The target is a DUF3800 domain-containing protein from Bacteroidota.

Target sequence: MLDFYLLDDDENAPGYPEETGINIIGSIDFETFERLKAKRIIPERFDYHSDFRWDKVLIQQIRNNIQEHMLNDSDVGPLLQLLDIAKAHGSGLMAFAD

Starting minibinder sequence: DAEQVRILRRLIGYIERHYRRLRPYFSPGSRLEIESTVEHHKKVAAAVAAGAEAGKSRAYRLWRFRKSLRALLRVKAEVDAIERANQ

Computed backbone of the complex, before any changes:
């Protein structure tokens, strides 16, 4: 599972989640992540096996990509839930790979 | 770290031996997941063996080991399930 955490755009990423005590807000499995990349919803440069962050600008771009793909797609639900949490907190996201 | 590397490599070896025989029974998506996971964690084990984590805290090294172990155990469970289904 690729685990996601809130991370404000102006904060430094921790070396690992427990270093700062931040809580997982959701996860995306491998096949869903790869299908979202194949659908050009998640940019292809992001690797399921790498740690990465999404700033608020990129989060908005991914949300726009979802809208362009006509939201009746079961793969989108877990991702959209993460983006909605980030938007509600005015925050970016951090992903830690398996 | 030597113990962690040994555990990871033993698990990878088990997965590879059983997966090679069972590959035709997996979907294309499952094959990609298993193969990419195994390839990635072979690199992790090699990097740890080469001392890549020497400057890292004990807490960091344990977290990284746990994440690798979790990923490999999940793949092992998938391989074991296919093996049971095809006996």
């Amino acid at each position: 599972m690729l685990d996601f955490y809130l991370l404000d755009d102006d904060e430094n990423a921790p070396g690992y989640p427990e270093e700062t005590g931040i809580n997982i807000i959701g996860s995306i499995d491998f096949e869903t992540f790869e299908r979202l990349k194949a659908k050009r919803i998640i940019p292809e440069r992001f690797d399921y096996h790498s740690d990465f962050r999404w700033d608020k600008v990129l989060i908005q771009q991914i949300r726009n990509n979802i809208q362009e793909h006509m939201l009746n797609d079961s793969d989108v639900g877990p991702l959209l839930q993460l983006l909605d949490i980030a938007k509600a907190h005015g925050s970016g996201l951090m992903a830690f790979a398996d | 770290d030597a113990e962690q590397v040994r555990i990871l490599r033993r698990l990878i070896g088990y997965i590879e031996r059983h997966y090679r025989r069972l590959r035709p029974y997996f979907s294309p998506g499952s094959r990609l997941e298993i193969e990419s996971t195994v390839e990635h964690h072979k690199k992790v084990a090699a990097a740890v063996a080469a001392g890549a984590e020497a400057g890292k805290s004990r807490a960091y090294r344990l977290w990284r080991f746990r994440k690798s172990l979790r990923a490999l155990l999940r793949v092992k469970a998938e391989v074991d399930a296919i093996e049971r289904a095809n006996q």

All structures and binding outcomes described here were predicted by computation, and none was measured in an experiment.

The first design carried E33L, in the binder's second helix, and was predicted to bind worse than the starting sequence, which remained the reference. Glu33 had rested against the target's Phe30, close to the like charge of the target's Glu31. Leucine might have suited the aromatic ring while removing that repulsion, yet the model could not place the mutant with confidence. The original contacts did not explain the loss.

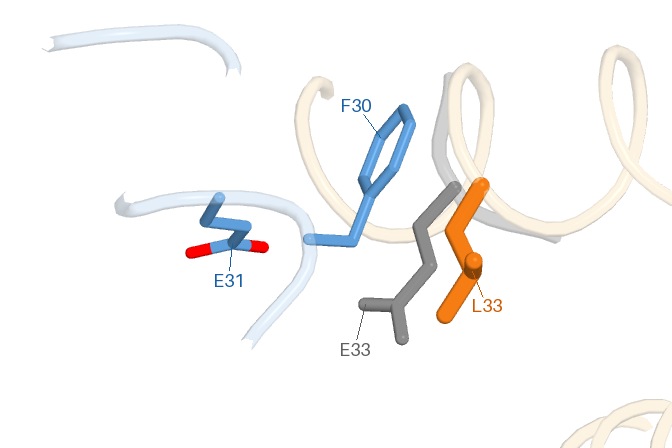
E33L is shown beside the target's Phe30 and Glu31, with the old side chain in gray, the new one in orange and target residues in blue. Dashes in these pictures mark polar contacts in a single prediction; only those that persist from model to model count as bonds in the text.

R64F, in the third helix, was strongly disfavored by the calculation. Arg64 had formed a salt bridge with Asp51 in a target loop, and with phenylalanine no reliable binding arrangement emerged. A bulky, uncharged ring was probably a poor neighbor for the carboxylate.

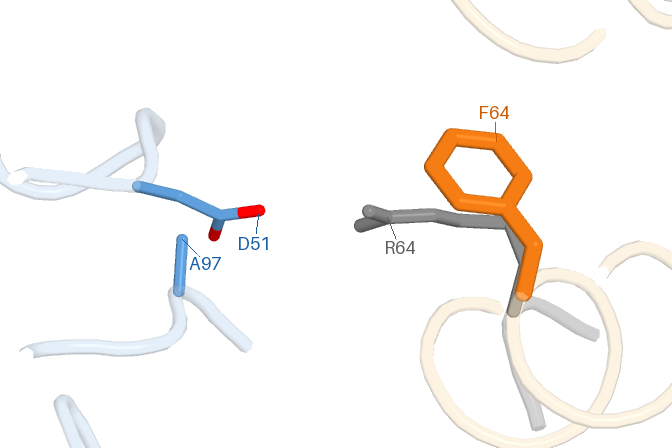
R64F is shown with the target's Asp51 and Ala97.

With E33D, the design was about level with the reference by the score and was not kept. Aspartate, one methylene shorter than glutamate, still lay against the target's Phe30 and near Glu31. Both the charge and the contacts were conserved, consistent with the unchanged outcome.

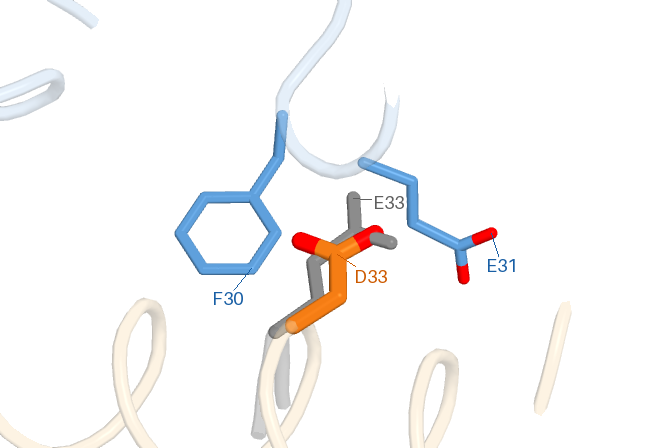
E33D is shown with the target's Phe30 and Glu31.

The mutation A71Y made the binder less likely to bind, by the model. Ala71, in the third helix, had fitted against Asp98, the last residue of the target sequence. The tyrosine design had no dependable placement, suggesting that a large ring could not be accommodated where a methyl group had sat.

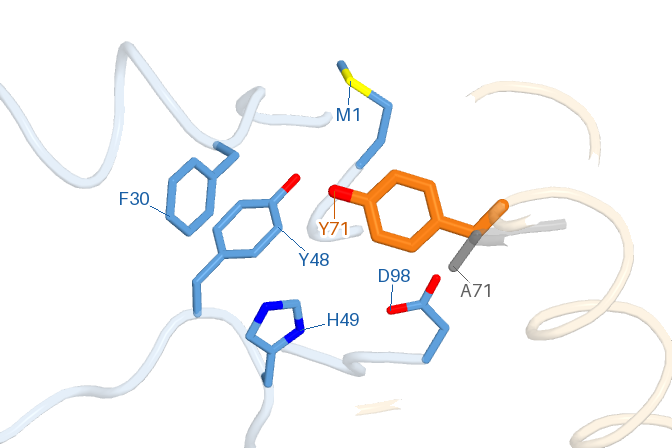
A71Y is shown among the target's Met1, Phe30, Tyr48, His49 and Asp98.

A design combining A71L and R74H was far inferior by the score. Ala71 had contacted the target's Asp98, whereas Arg74, one helical turn further on, had only grazed Met1. The mutant's position on the target was uncertain. Crowding at position 71 would agree with the tyrosine result, although the effect of replacing Arg74 could not be separated from it.

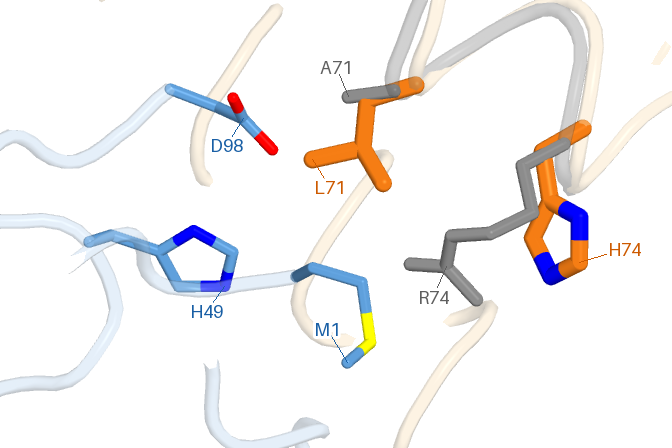
A71L and R74H are shown with the target's Met1, His49 and Asp98.

Y60H was predicted to bind better, and this design became the reference. Tyr60, in the third helix, had leaned on Tyr16 in a target loop. Histidine kept that contact, also settled against Gly15, and formed a hydrogen bond to the Gly15 backbone. The smaller ring, which carries its polar atoms within the ring itself, apparently reached a main-chain partner that the tyrosine hydroxyl had missed.

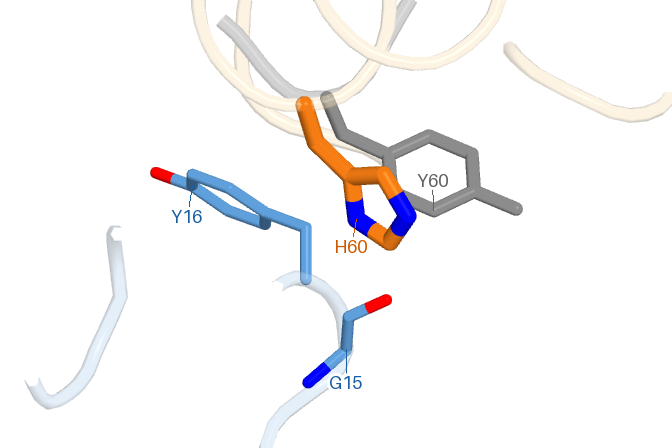
Y60H is shown with the target's Gly15 and Tyr16.

The calculation neither favored nor disfavored L32K, so leucine was retained. Leu32, in the second helix, had lain against the target's Phe30. Lysine preserved this contact, as its long hydrocarbon stem allows, and added a salt bridge to the target's Glu34. The new ion pair brought no net benefit, perhaps because pairing charges near solvent barely repays the cost of displacing their water.

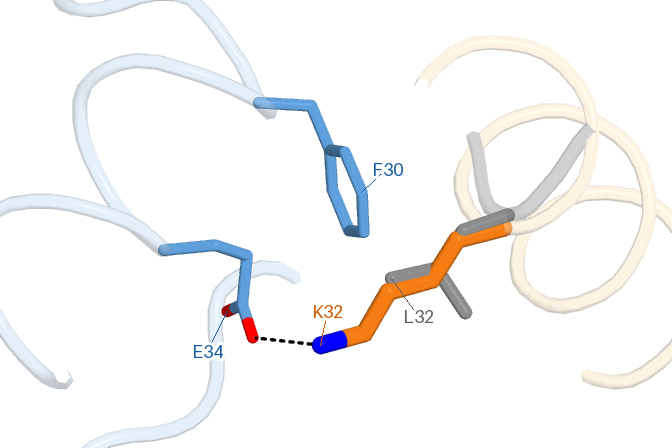
L32K is shown with the target's Phe30 and Glu34.

The charge reversal K67E left the design much less likely to bind, by the model. From the third helix, Lys67 had made salt bridges to the target's Asp3 and Asp98 while also resting on Asp98. With glutamate, the complex could not be modelled confidently. The likely cause was the substitution of repulsion for attraction within a cluster of carboxylates.

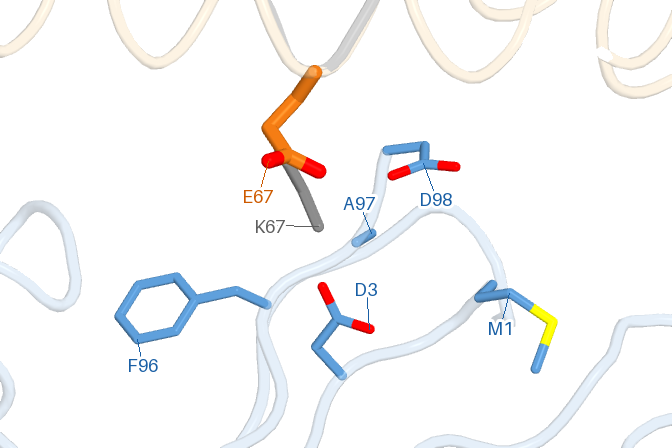
K67E is shown with the target's Met1, Asp3, Phe96, Ala97 and Asp98, the variant being superimposed on the earlier design's pose.

R64G and R70F together were disfavored by the calculation. In the current reference Arg64 only brushed the target's Asp51, while Arg70 formed salt bridges with Asp3 and Asp98. Neither replacement held a persistent contact, and the binder's Ala59 also lost its packing against the target's Tyr16. The loss of positive charge could have contributed, as could glycine's tendency to destabilize a helix, but the pair did not distinguish these causes.

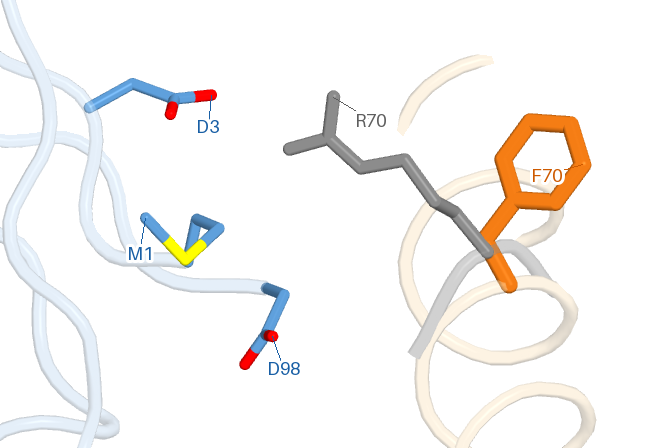
R70F is shown with the target's Met1, Asp3 and Asp98.

For A59F, the prediction was worse binding. Phenylalanine at this third-helix position contacted the target's Tyr16, as alanine had, but the hydrogen bond between the binder's neighboring His60 and the target's Gly15 backbone disappeared. The larger side chain may have shifted the helix against the loop enough to spoil that bond's geometry.

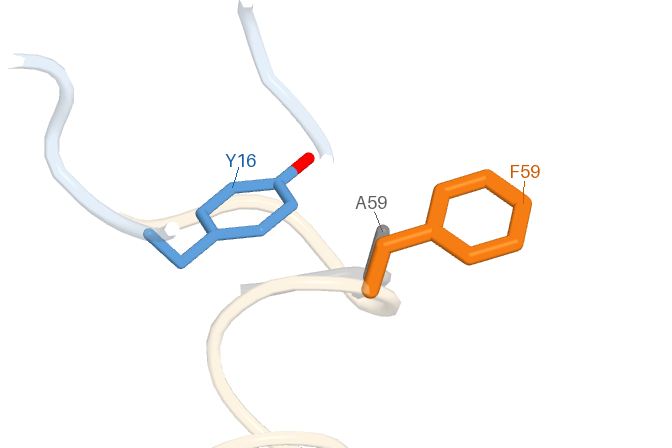
A59F is shown with the target's Tyr16.

The design with H41N and W63I scored as markedly inferior. His41, in the second helix, had made only marginal contact with the target's Asp98. Trp63, in the third, had spread across Tyr16, Pro17 and Phe96. The mutant yielded no trustworthy complex. Exchanging a flat aromatic surface for a short, branched side chain seemed the more plausible cause, though neither mutation was tested alone.

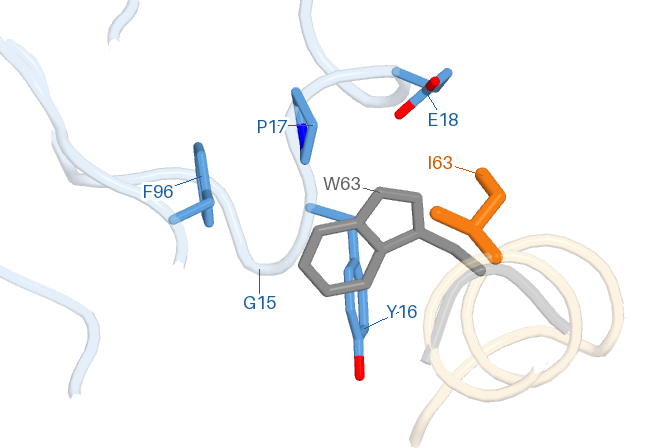
W63I is shown with the target's Gly15, Tyr16, Pro17, Glu18 and Phe96.

Pairing S57Y with R70K gave a design that was less likely to bind, by the model. Ser57, in the loop before the third helix, had just reached the target's Tyr16, and tyrosine found no stable partner there. Lysine at position 70 kept the positive charge but not the salt bridges to the target's Asp3 and Asp98, possibly because it lacks the reach and broad guanidinium group of arginine. Either mutation could have accounted for the decline.

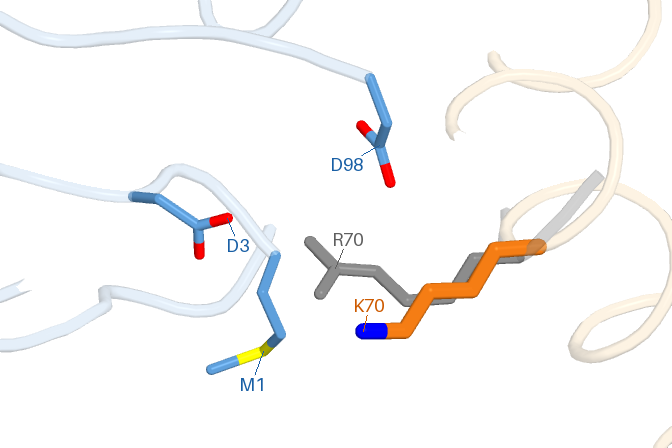
R70K is shown with the target's Met1, Asp3 and Asp98.

G29R and S30N, adjacent mutations in the second helix, were predicted to worsen binding. Gly29 had scarcely contacted the target's Glu31. Arginine packed against that residue and formed a salt bridge with it, but also came near the like charge of the target's Arg35. Meanwhile, the backbone hydrogen bond between the binder's Ser30 and Glu31 was lost, and asparagine made no lasting contact. These costs may have outweighed the new ion pair.

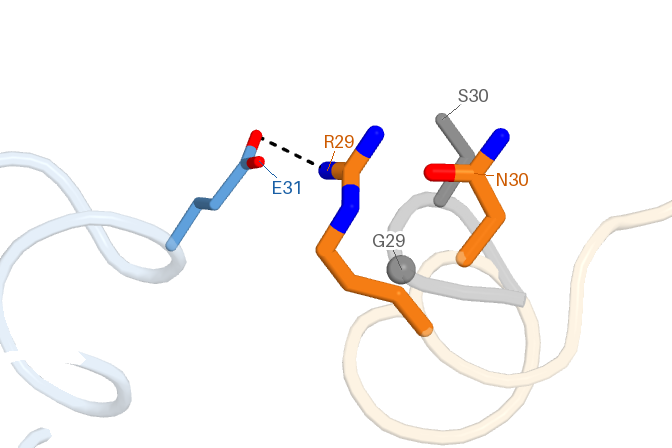
G29R and S30N are shown with the target's Glu31.

E33D was tried again, now in the His60 background, and was favored by the calculation, becoming the new reference. As before, aspartate and glutamate both contacted the target's Phe30 and lay close to Glu31, so the contacts offered no explanation. Since the same mutation had earlier been neutral, its advantage might have depended on the background or reflected variation between predictions.

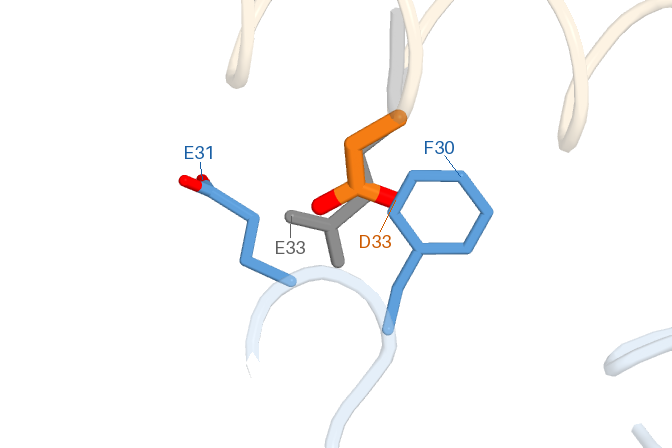
E33D is shown again with the target's Phe30 and Glu31.

The combination of L32Q and K67E was predicted to bind far worse. Leu32 had contacted the target's Phe30, and Lys67 had paired with Asp3 and Asp98, but the mutant could not be positioned reliably. K67E alone had already caused a similarly large decline, so the charge reversal was probably sufficient, and little could be learned about glutamine at position 32.

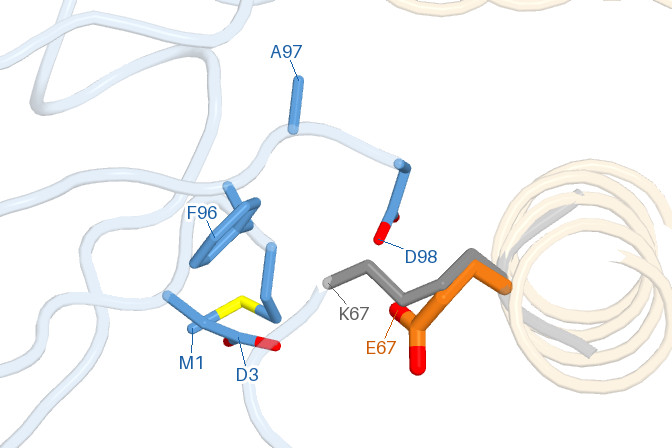
K67E is shown with the target's Met1, Asp3, Phe96, Ala97 and Asp98, with this variant overlaid on the earlier design's pose.

L32A with E78K was superior by the score, and both mutations were carried into the reference. Alanine still touched the target's Phe30, so this contact did not require a long side chain. Glu78, in the third helix, had had no consistent partner, whereas lysine formed a salt bridge with the target's Glu31. A positive charge near that glutamate was a plausible source of the gain, but the smaller residue at position 32 may also have helped.

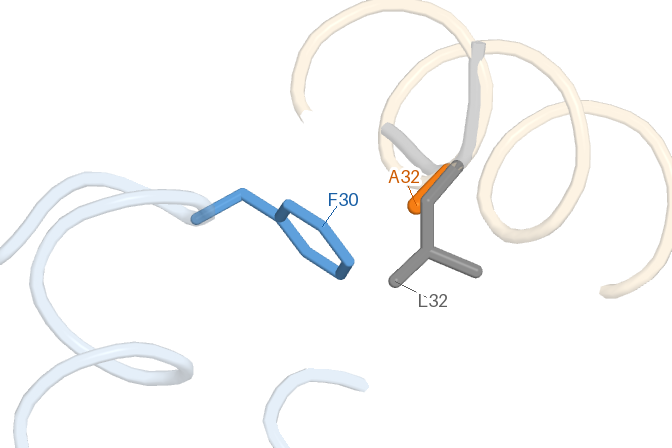
L32A is shown with the target's Phe30.

A design bearing G29L and H60V was about as likely to bind as the reference, by the model, and was set aside. Where Gly29 had only skimmed the target's Phe30 and Glu31, leucine lay against Glu31, Glu34 and Arg35. Valine at position 60 retained contact with the target's Tyr16 but gave up the packing and hydrogen bond to Gly15. A gain at one site may have offset a loss at the other.

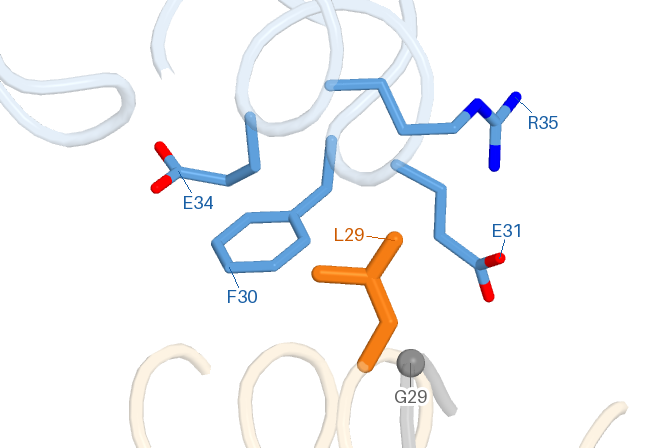
G29L is shown with the target's Phe30, Glu31, Glu34 and Arg35.

Predicted binding was essentially unchanged by S57L and R70L, and the reference stood. Leucine at position 57, like serine, hardly met the target's Tyr16. Leucine at position 70 lost the salt bridges to the target's Asp3 and Asp98, and the binder's Lys67 also lost its bridge to Asp98. The contacts did not explain why this was tolerated. The result cautioned against attributing the earlier declines with R70F and R70K to the missing arginine alone.

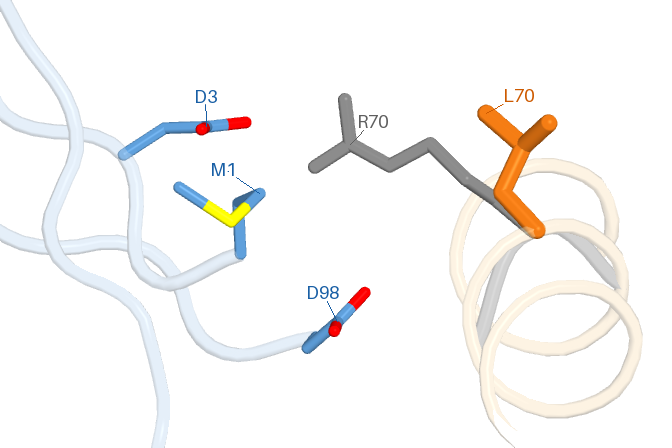
R70L is shown with the target's Met1, Asp3 and Asp98.

The calculation favored W63F together with V75I, and this design became the reference. Phenylalanine covered the same target residues as tryptophan, namely Tyr16, Pro17 and Phe96, and the binder's Lys67 gained packing against Phe96. The smaller ring may have preserved the aromatic contact while letting the lysine approach more closely. Position 75, also in the third helix, had no sustained contact with the target as either valine or isoleucine, but an indirect contribution could not be excluded.

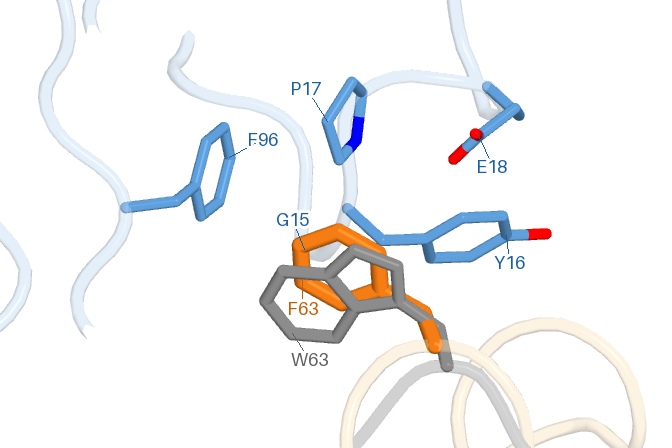
W63F is shown with the target's Gly15, Tyr16, Pro17, Glu18 and Phe96.

This last design was the best overall. It carried L32A, E33D, Y60H, W63F, V75I and E78K, had a confidently modelled interface, and was predicted to bind far better than the starting minibinder.

Final sequence: DAEQVRILRRLIGYIERHYRRLRPYFSPGSRADIESTVEHHKKVAAAVAAGAEAGKSRAHRLFRFRKSLRALLRIKAKVDAIERANQ

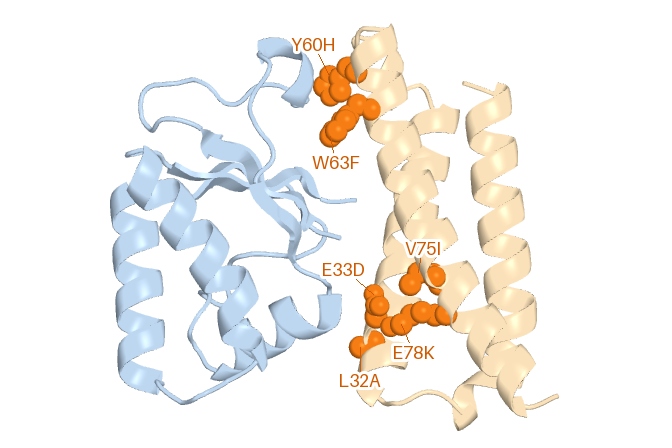
The final complex is shown with the target in pale blue, the binder in pale orange and the side chains that differ from the start as orange spheres.

Taken together, the predictions favored a binder whose third helix brought an aromatic ring and positive charges to neighboring parts of the target. Position 63 suited a flat ring against the target's Tyr16, Pro17 and Phe96, with phenylalanine present in the best design. Position 67 called for a positive side chain facing Asp3 and Asp98, and in the final complex its lysine also formed a hydrogen bond to the Phe96 backbone. Histidine was preferred to tyrosine at position 60, where it bonded to the Gly15 backbone. The binder's Arg64 paired with Asp51, Lys78 with Glu31, and Arg70 with Asp3 and Asp98, although Arg70 could be replaced without penalty in one combination.

On the second helix, the favored design placed Ala32 and Asp33 against the target's Phe30. The binder's Ser36 formed a hydrogen bond with the target's His49 and His40 packed against the same residue, but neither was varied.

The calculations argued against a negative charge at position 67, phenylalanine at 64, leucine at 33 and, less directly, isoleucine at 63. They also disfavored bulky replacements for Ala59 and Ala71, whose small side chains appeared to let the helix sit close to the target. Added salt bridges did not by themselves ensure better predicted binding, and the favored mutations were those that left the aromatic contact at 63 and the positive charge at 67 intact.